Designing a nanobody against an HxlR-type helix-turn-helix protein

The surface we are looking at is a stretch of helices, with an adjoining loop region, on an HTH hxlR-type domain-containing protein from Pseudomonadota. The binder that is to cover it is a nanobody of 116 residues.

Here is the target sequence: MRDLPKRPPLDPCPIEEVIAVVGGKWKARILLFLAAGPVALAGLRAHLPRAAKPVLLKQLAALEADGLVESMAIARGQAQVREYRLSADGKALVEHLALLLPWALPRLRARGEDWTAPDVPGQTTGLLIPA

And here is the starting nanobody: QVQLQESGGGLVQPGGSLRLSCAASGDVFRLMAVGWYRQSPGKQRELVATIFSSGRIIHVYSVKGRFTISRENAKNAWYLQMNSLKPEDTGVYYCHAVTRGFETSWGQGTQVTVSS

Backbone model:
Amino acid sequence: MRDLPKRPPLDPCPIEEVIAVVGGKWKARILLFLAAGPVALAGLRAHLPRAAKPVLLKQLAALEADGLVESMAIARGQAQVREYRLSADGKALVEHLALLLPWALPRLRARGEDWTAPDVPGQTTGLLIPA
Amino acid sequence: QVQLQESGGGLVQPGGSLRLSCAASGDVFRLMAVGWYRQSPGKQRELVATIFSSGRIIHVYSVKGRFTISRENAKNAWYLQMNSLKPEDTGVYYCHAVTRGFETSWGQGTQVTVSS
């Protein structure tokens, strides 16, 4: 009996691409939190305390590799910290994800699962329509 | 906290036009998206059109070319211009806002009725 050939890769699917870049326990939560503005790792850890630090760093690296998150070393006093933010592509993705909330929130409510938007560390002043 | 107030609904004949308005107050500087949804009797709310703070606009296929979303920065107001109205456009129209922190708000709704 000769071995069966490996299956060829599936054709590309736009929905599978979205699932691949936001899927898993942490990536969507990180993206939603970063929608409010840049944060250091300590802010992400405070928001997601059940994720171990190595896990968050792995997720952030994956989001950076996918071009959705950027980071920069920023001086704070005599120390340097790494600050994370959405890229332009990440902001566009998060904007489209926001369109899912009216569909998703009633489904959570029907299962008795409440959603509370994350607290935002400090406000960013923004215009309703860009100049 | 963003509060929304819709206006401009009413009764109109097929082929007619209406302009809906949505006035926002509160933390309007945090807004990421404002859109219009509609709900026909016995159906779920469905998206009609959205404008993002980036300026990007989305209309669903069934209203493309007939409805136009716009905004007026000076008044913190958004508009839905509805032309060539059809009986299937009948429903309650809601304004919906999302902030950059993914906080959401709905207006109370305004009735649009298209009938001969």

Every structure and every change in binding that follows is a computer prediction, not a laboratory observation. Residues are numbered sequentially along each chain, not by an antibody scheme, and replacements always refer to the binder. We compare each variant with the reference, the best design so far. At first that is the starting nanobody, which cannot be placed reliably on the target.

Variant 1. We begin with F52N+T104K, in CDR2 and CDR3, where we cannot yet say what the old residues touch. Predicted affinity falls. The binder's position remains uncertain, so contacts offer no explanation.

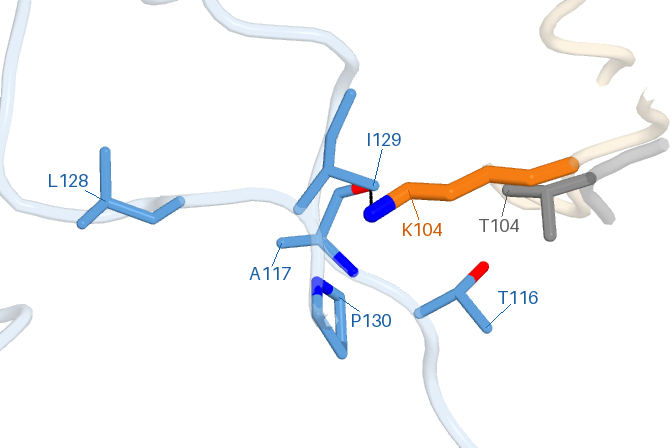
T104K near target Thr116, Ala117 and Ile129, with the old binder laid onto the new pose; in the close-ups the old side chain is gray, the new one orange and the target blue. Dashes in these pictures mark polar contacts in a single prediction; the text follows the consensus of the predictions, so the two can differ.

Variant 2. S54K+H96M changes a CDR2 serine and a CDR3 histidine, again without known partners. The pair is predicted to be harmful. No dependable pose emerges, and we cannot tell which replacement is responsible.

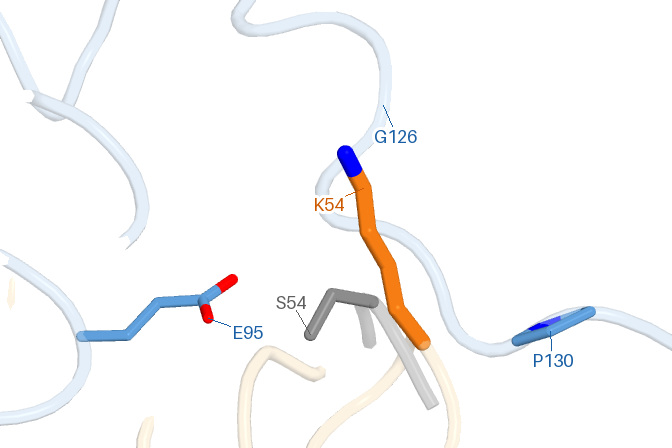
S54K with target Glu95, Gly126 and Pro130.

Variant 3. L31F+F52H+H96K+T104R reaches into all three CDRs of the still unplaced binder. The predicted effect is negative. These replacements add positive charge, as did the earlier ones, but without a trustworthy structure that is only a pattern.

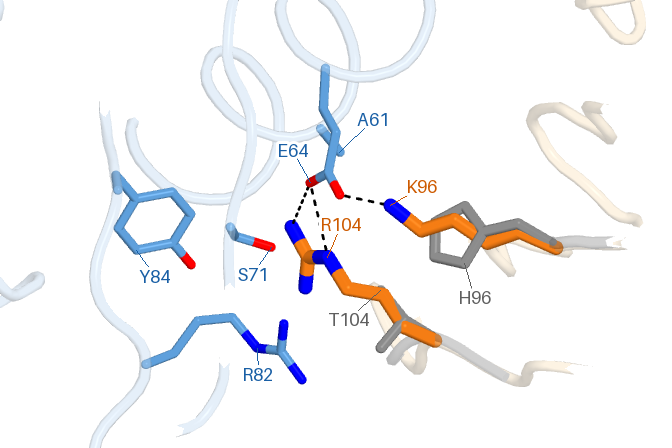
T104R and H96K near target Glu64, Arg82 and Tyr84, with the old binder laid onto the new pose.

Variant 4. A33G+G101S alters two small residues, in CDR1 and CDR3, neither with established contacts. Predicted affinity rises, and this becomes the reference. Now we have a pose to read: binder Ser101 brushes the target loop at Trp115, Ala117, Pro118 and Val120, while Gly33 makes no lasting contact. Moving a flexible glycine from one loop to another may change the shapes they prefer, though we cannot separate the two effects.

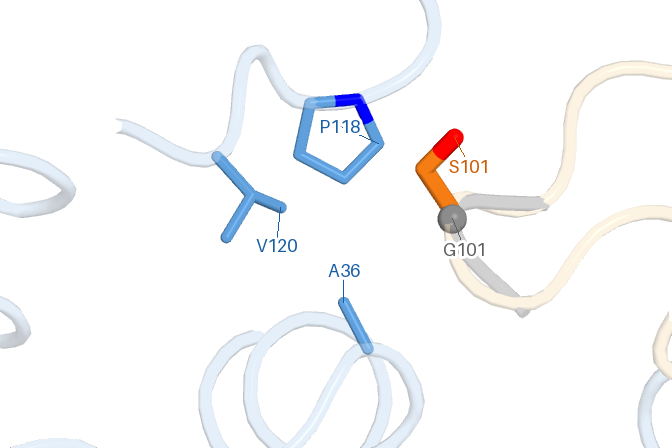
G101S with target Ala36, Pro118 and Val120.

Variant 5. R30L replaces a CDR1 arginine that has no consistent partner on the target. Predicted affinity is essentially unchanged, so we keep the reference. The leucine only grazes target Val120, perhaps too lightly to matter.

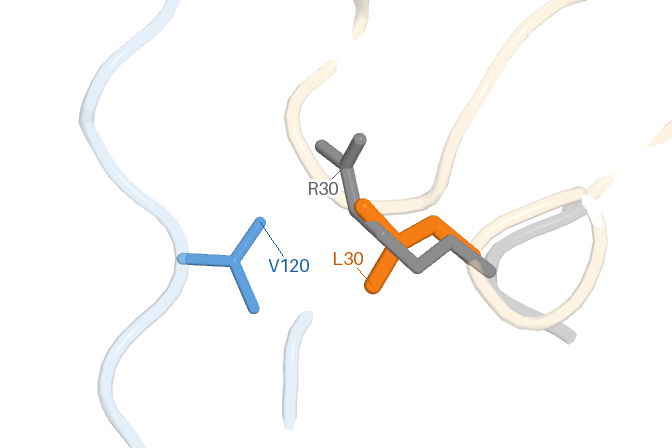
R30L beside target Val120.

Variant 6. V98F enlarges a CDR3 valine that rests against target Ala98. The replacement is predicted to destabilize the complex, and we leave it behind. The pose becomes unreliable again. A likely reading is that a rigid aromatic ring is too bulky this close to the helix.

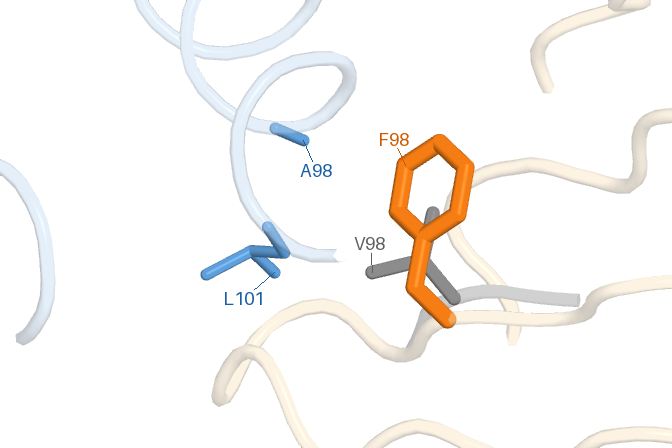
V98F with target Ala98 and Leu101.

Variant 7. With R100L we change a CDR3 arginine that lies against target Ala35 and Ala36 and forms a backbone-to-backbone hydrogen bond with Ala36. This is expected to enhance affinity, and we carry it forward. Leucine retains the contact with Ala36, although the hydrogen bond is gone and binder Met32 loses touch with target Val94. So why the gain? Alanines offer nothing to balance a charge, and a nonpolar neighbor probably suits them better.

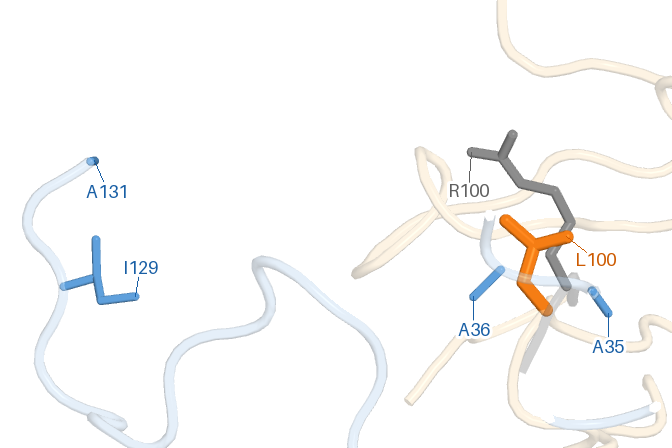
R100L with target Ala35, Ala36, Ile129 and Ala131.

Variant 8. T104D puts an acid in place of a CDR3 threonine that touches target Leu101. It is predicted to be harmless but no improvement, and the reference stands. The aspartate meets target Leu105 and forms a salt bridge with Arg109. Binder Val98 also reaches target Leu101, and binder Phe102 gains a backbone hydrogen bond to target Trp115. The cost of stripping water from the new charge may cancel these gains.

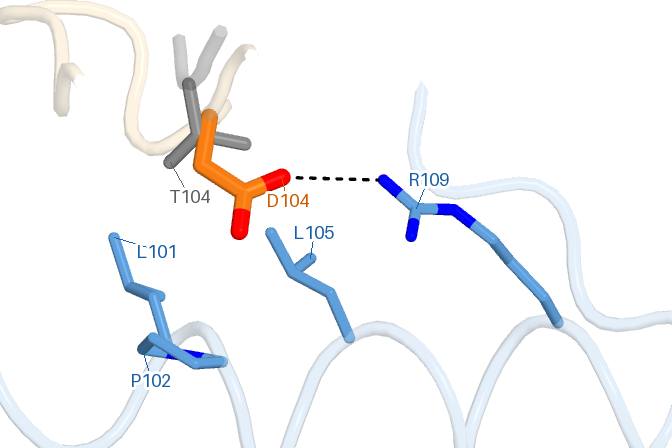
T104D with target Leu101, Pro102, Leu105 and Arg109.

Variant 9. E103T shortens a CDR3 glutamate lying against target Ala117. The predicted effect is neutral, so it is not adopted. Threonine just skims target Trp115 and Ala117, which suggests that the glutamate's charge and length contribute little.

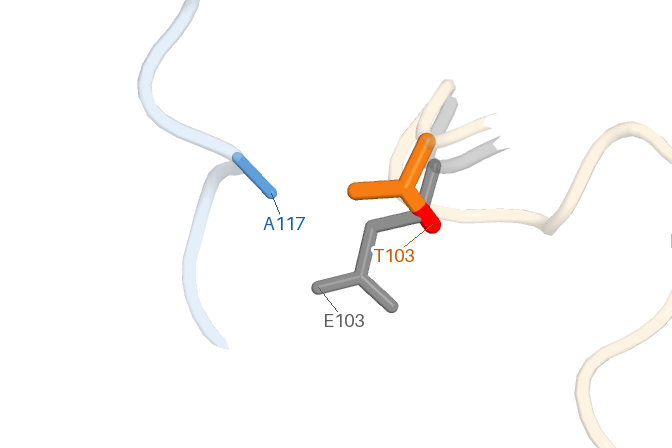
E103T beside target Ala117.

Variant 10. Next comes D27E+R30Y+S54H+F102Y. In the reference, binder Asp27 has no regular partner, Arg30 now leans on target Val120, and Ser54 hydrogen-bonds to target Glu95. Binder Phe102 nestles among target Leu32, Val94, Ala98, Leu101 and Trp115. Predicted affinity falls sharply, and the variant is dropped. We no longer have a credible pose. A tyrosine hydroxyl may be unwelcome in that hydrophobic pocket, but losing the serine's hydrogen bond, or either other change, could also contribute.

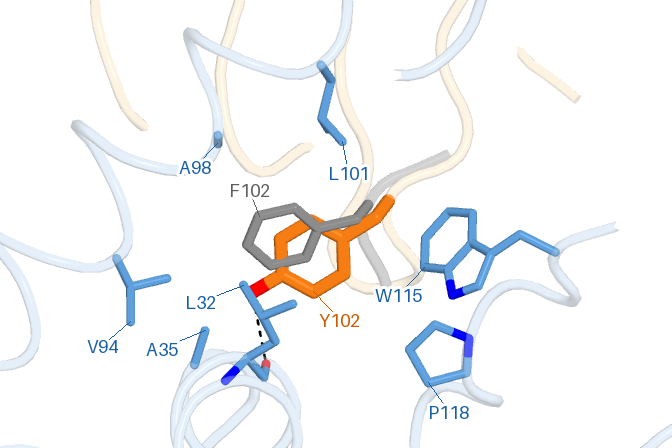
F102Y among target Leu32, Val94, Ala98, Leu101 and Trp115.

Variant 11. V98I adds one carbon to the binder valine facing target Ala98. Predicted affinity holds about level, and the reference stays. Isoleucine preserves that contact, while binder Phe102 picks up target Ala35. There seems to be room here for a slightly larger branched side chain, though not for phenylalanine.

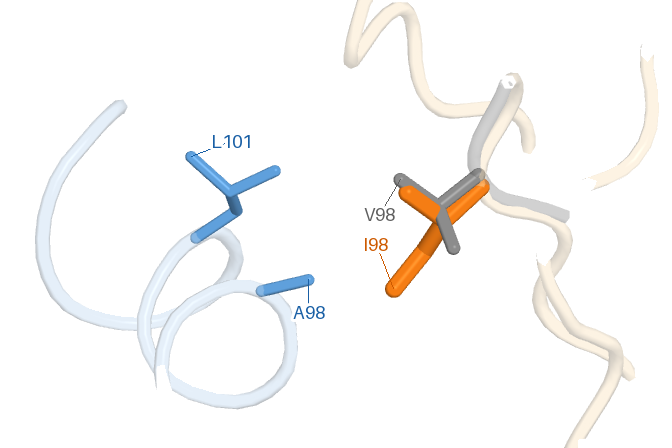
V98I with target Ala98 and Leu101.

Variant 12. In M32Y+V98I+E103T+T104D, the old CDR1 methionine touches target Glu95, and the three CDR3 residues touch target Ala98, Ala117 and Leu101, respectively. The combination is predicted to stabilize the complex, and all four enter the reference. Binder Tyr32 spreads across target Ala35, Val94, Glu95 and Ala98 and hydrogen-bonds to the Glu95 backbone. Binder Ile98 adds target Leu101, Thr103 stays by target Ala117, and Asp104 shifts to target Leu105. Elsewhere, binder Arg56 meets target Glu95, and Ser101 gains contact with target Ala117 and a backbone hydrogen bond to Trp115, whose packing with binder Phe102 is lost. Since the other three replacements are individually neutral, the broad tyrosine ring is a plausible cause, but it is never tested alone.

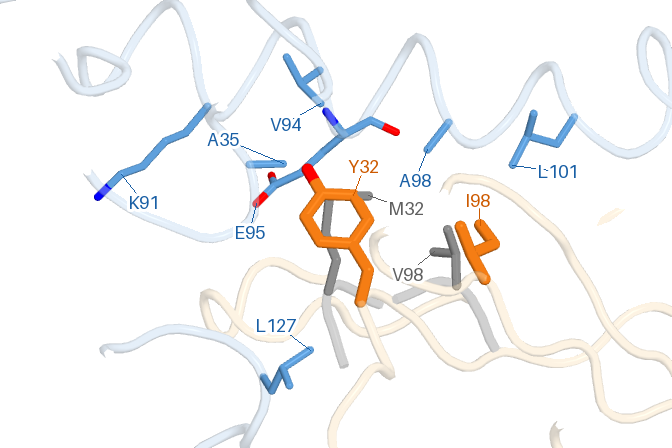
M32Y and V98I with target Ala35, Val94, Glu95, Ala98 and Leu101.

Variant 13. R30L+V34S changes two CDR1 residues: the arginine, now in faint contact with target Pro118 and Val120, and a valine with no persistent target contact. The pair is predicted to be helpful and becomes the reference. Binder Leu30 settles against target Val120, a good nonpolar match, while Ser34 stays clear of the target. Binder Tyr32 loses its packing with target Glu95 and Ala98, and Ser101 loses a hydrogen bond to the backbone of target Pro118. Contacts alone hardly explain the gain. R30L was neutral earlier, so the new background or an indirect effect of the serine may matter.

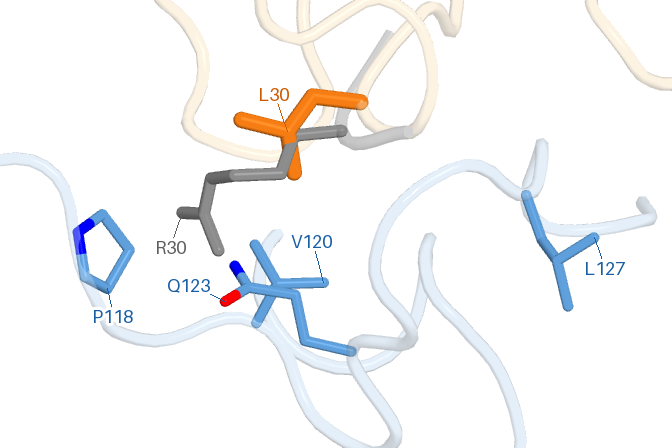
R30L with target Pro118, Val120, Gln123 and Leu127.

Variant 14. F29Y+F102I replaces two binder phenylalanines. Phe29 only just reaches target Gln123, whereas Phe102 sits among target Leu32, Ala35, Val94, Ala98 and Leu101, with a backbone hydrogen bond to Trp115. This is expected to reduce affinity greatly, and we discard it. The binder can no longer be positioned with confidence. Isoleucine probably cannot fill the pocket as the flat ring does, although F29Y may share the blame.

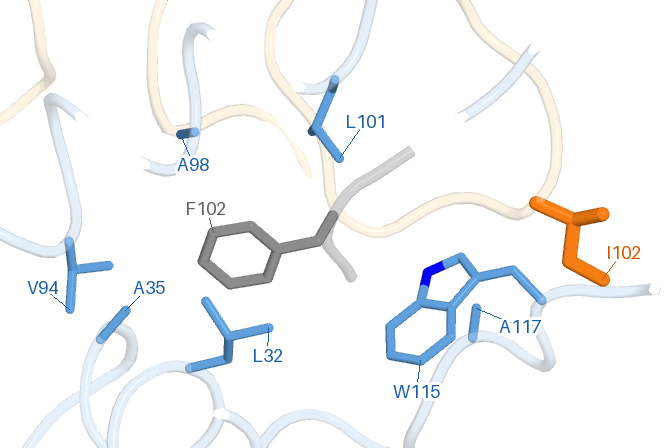
F102I among target Leu32, Ala35, Val94, Leu101 and Trp115, with the variant laid onto the earlier design's pose.

Variant 15. Consider L30R+S53N+I57K+D104Q. Binder Leu30 rests on target Val120, Ser53 and Ile57 in CDR2 have no stable target contacts, and Asp104 lightly touches target Leu101, Pro102 and Leu105. The predicted effect is negative, so the reference remains. Arginine merely skirts Val120, while the new CDR2 residues find no partner. Glutamine lies against Leu105, and binder Tyr32 regains target Ala98. The looser contact at Val120 is one possible cause among several.

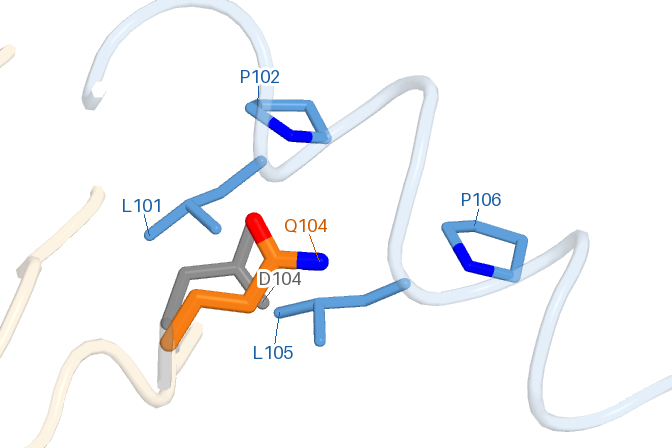
D104Q with target Leu101, Pro102, Leu105 and Pro106.

Variant 16. L30R+S34V+S101T+D104Q changes the same leucine and aspartate, along with binder Ser34, which is out of contact, and Ser101, whose backbone hydrogen-bonds to target Trp115. Predicted affinity falls, and none is kept. Threonine presses against target Pro118, and that hydrogen bond disappears. Once more the arginine sits loosely by target Val120, glutamine meets target Leu105, and binder Tyr32 recovers target Ala98. Undoing the helpful pair from variant 13 may be explanation enough, though the lost bond could add to it.

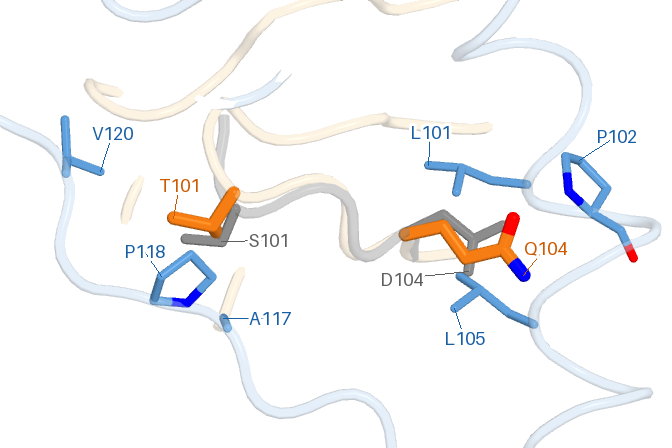
S101T and D104Q with target Leu105, Ala117, Pro118 and Val120.

The best design overall is variant 13, which carries R30L+M32Y+A33G+V34S+V98I+R100L+G101S+E103T+T104D. Its predicted binding is far better than that of the start, with moderate confidence in the modelled interface.

Here is its sequence: QVQLQESGGGLVQPGGSLRLSCAASGDVFLLYGSGWYRQSPGKQRELVATIFSSGRIIHVYSVKGRFTISRENAKNAWYLQMNSLKPEDTGVYYCHAITLSFTDSWGQGTQVTVSS

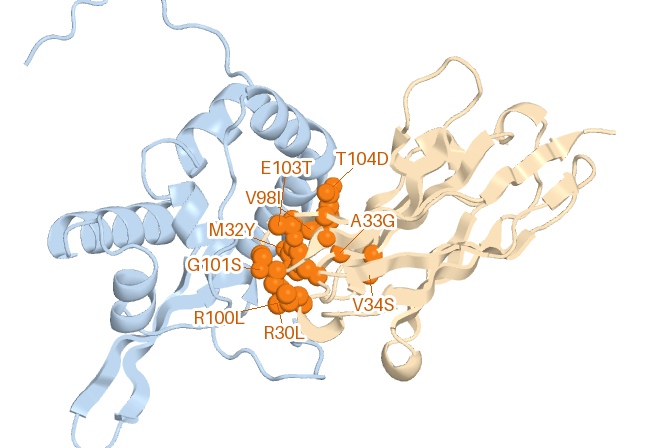
The whole final complex, with the target pale blue, the binder pale orange and the side chains that differ from the start shown as orange spheres.

So what does this target want? The predictions favor a largely nonpolar interface centered on CDR3. Binder Phe102 fills the pocket of target Leu32, Ala35, Val94, Ala98 and Leu101, and the backbones of Phe102 and Ser101 hydrogen-bond to target Trp115. Around that core, the predictions favor leucine at binder position 100, against target Ala35, Ala36 and Val120, and valine or isoleucine at position 98, against target Ala98. In CDR1, Tyr32 by target Ala35 and Leu30 by target Val120 are favored as parts of combinations, as are Gly33 and Ser34, which may act indirectly.

CDR2 supplies a polar edge, with a hydrogen bond from Ser54 and a salt bridge from Arg56, both to target Glu95. Binder Thr50, Phe52 and Ile58 cover target Leu99, while binder His96 and framework Trp106 rest on target Pro102. These roles come from the modelled structure, not from single replacements. Binder positions 103 and 104 look more tolerant.

The predictions argue against phenylalanine at binder position 98 and arginine at position 100. They also advise leaving Phe102 alone, since both variants that replace it suffer large predicted losses, although each carries other changes too.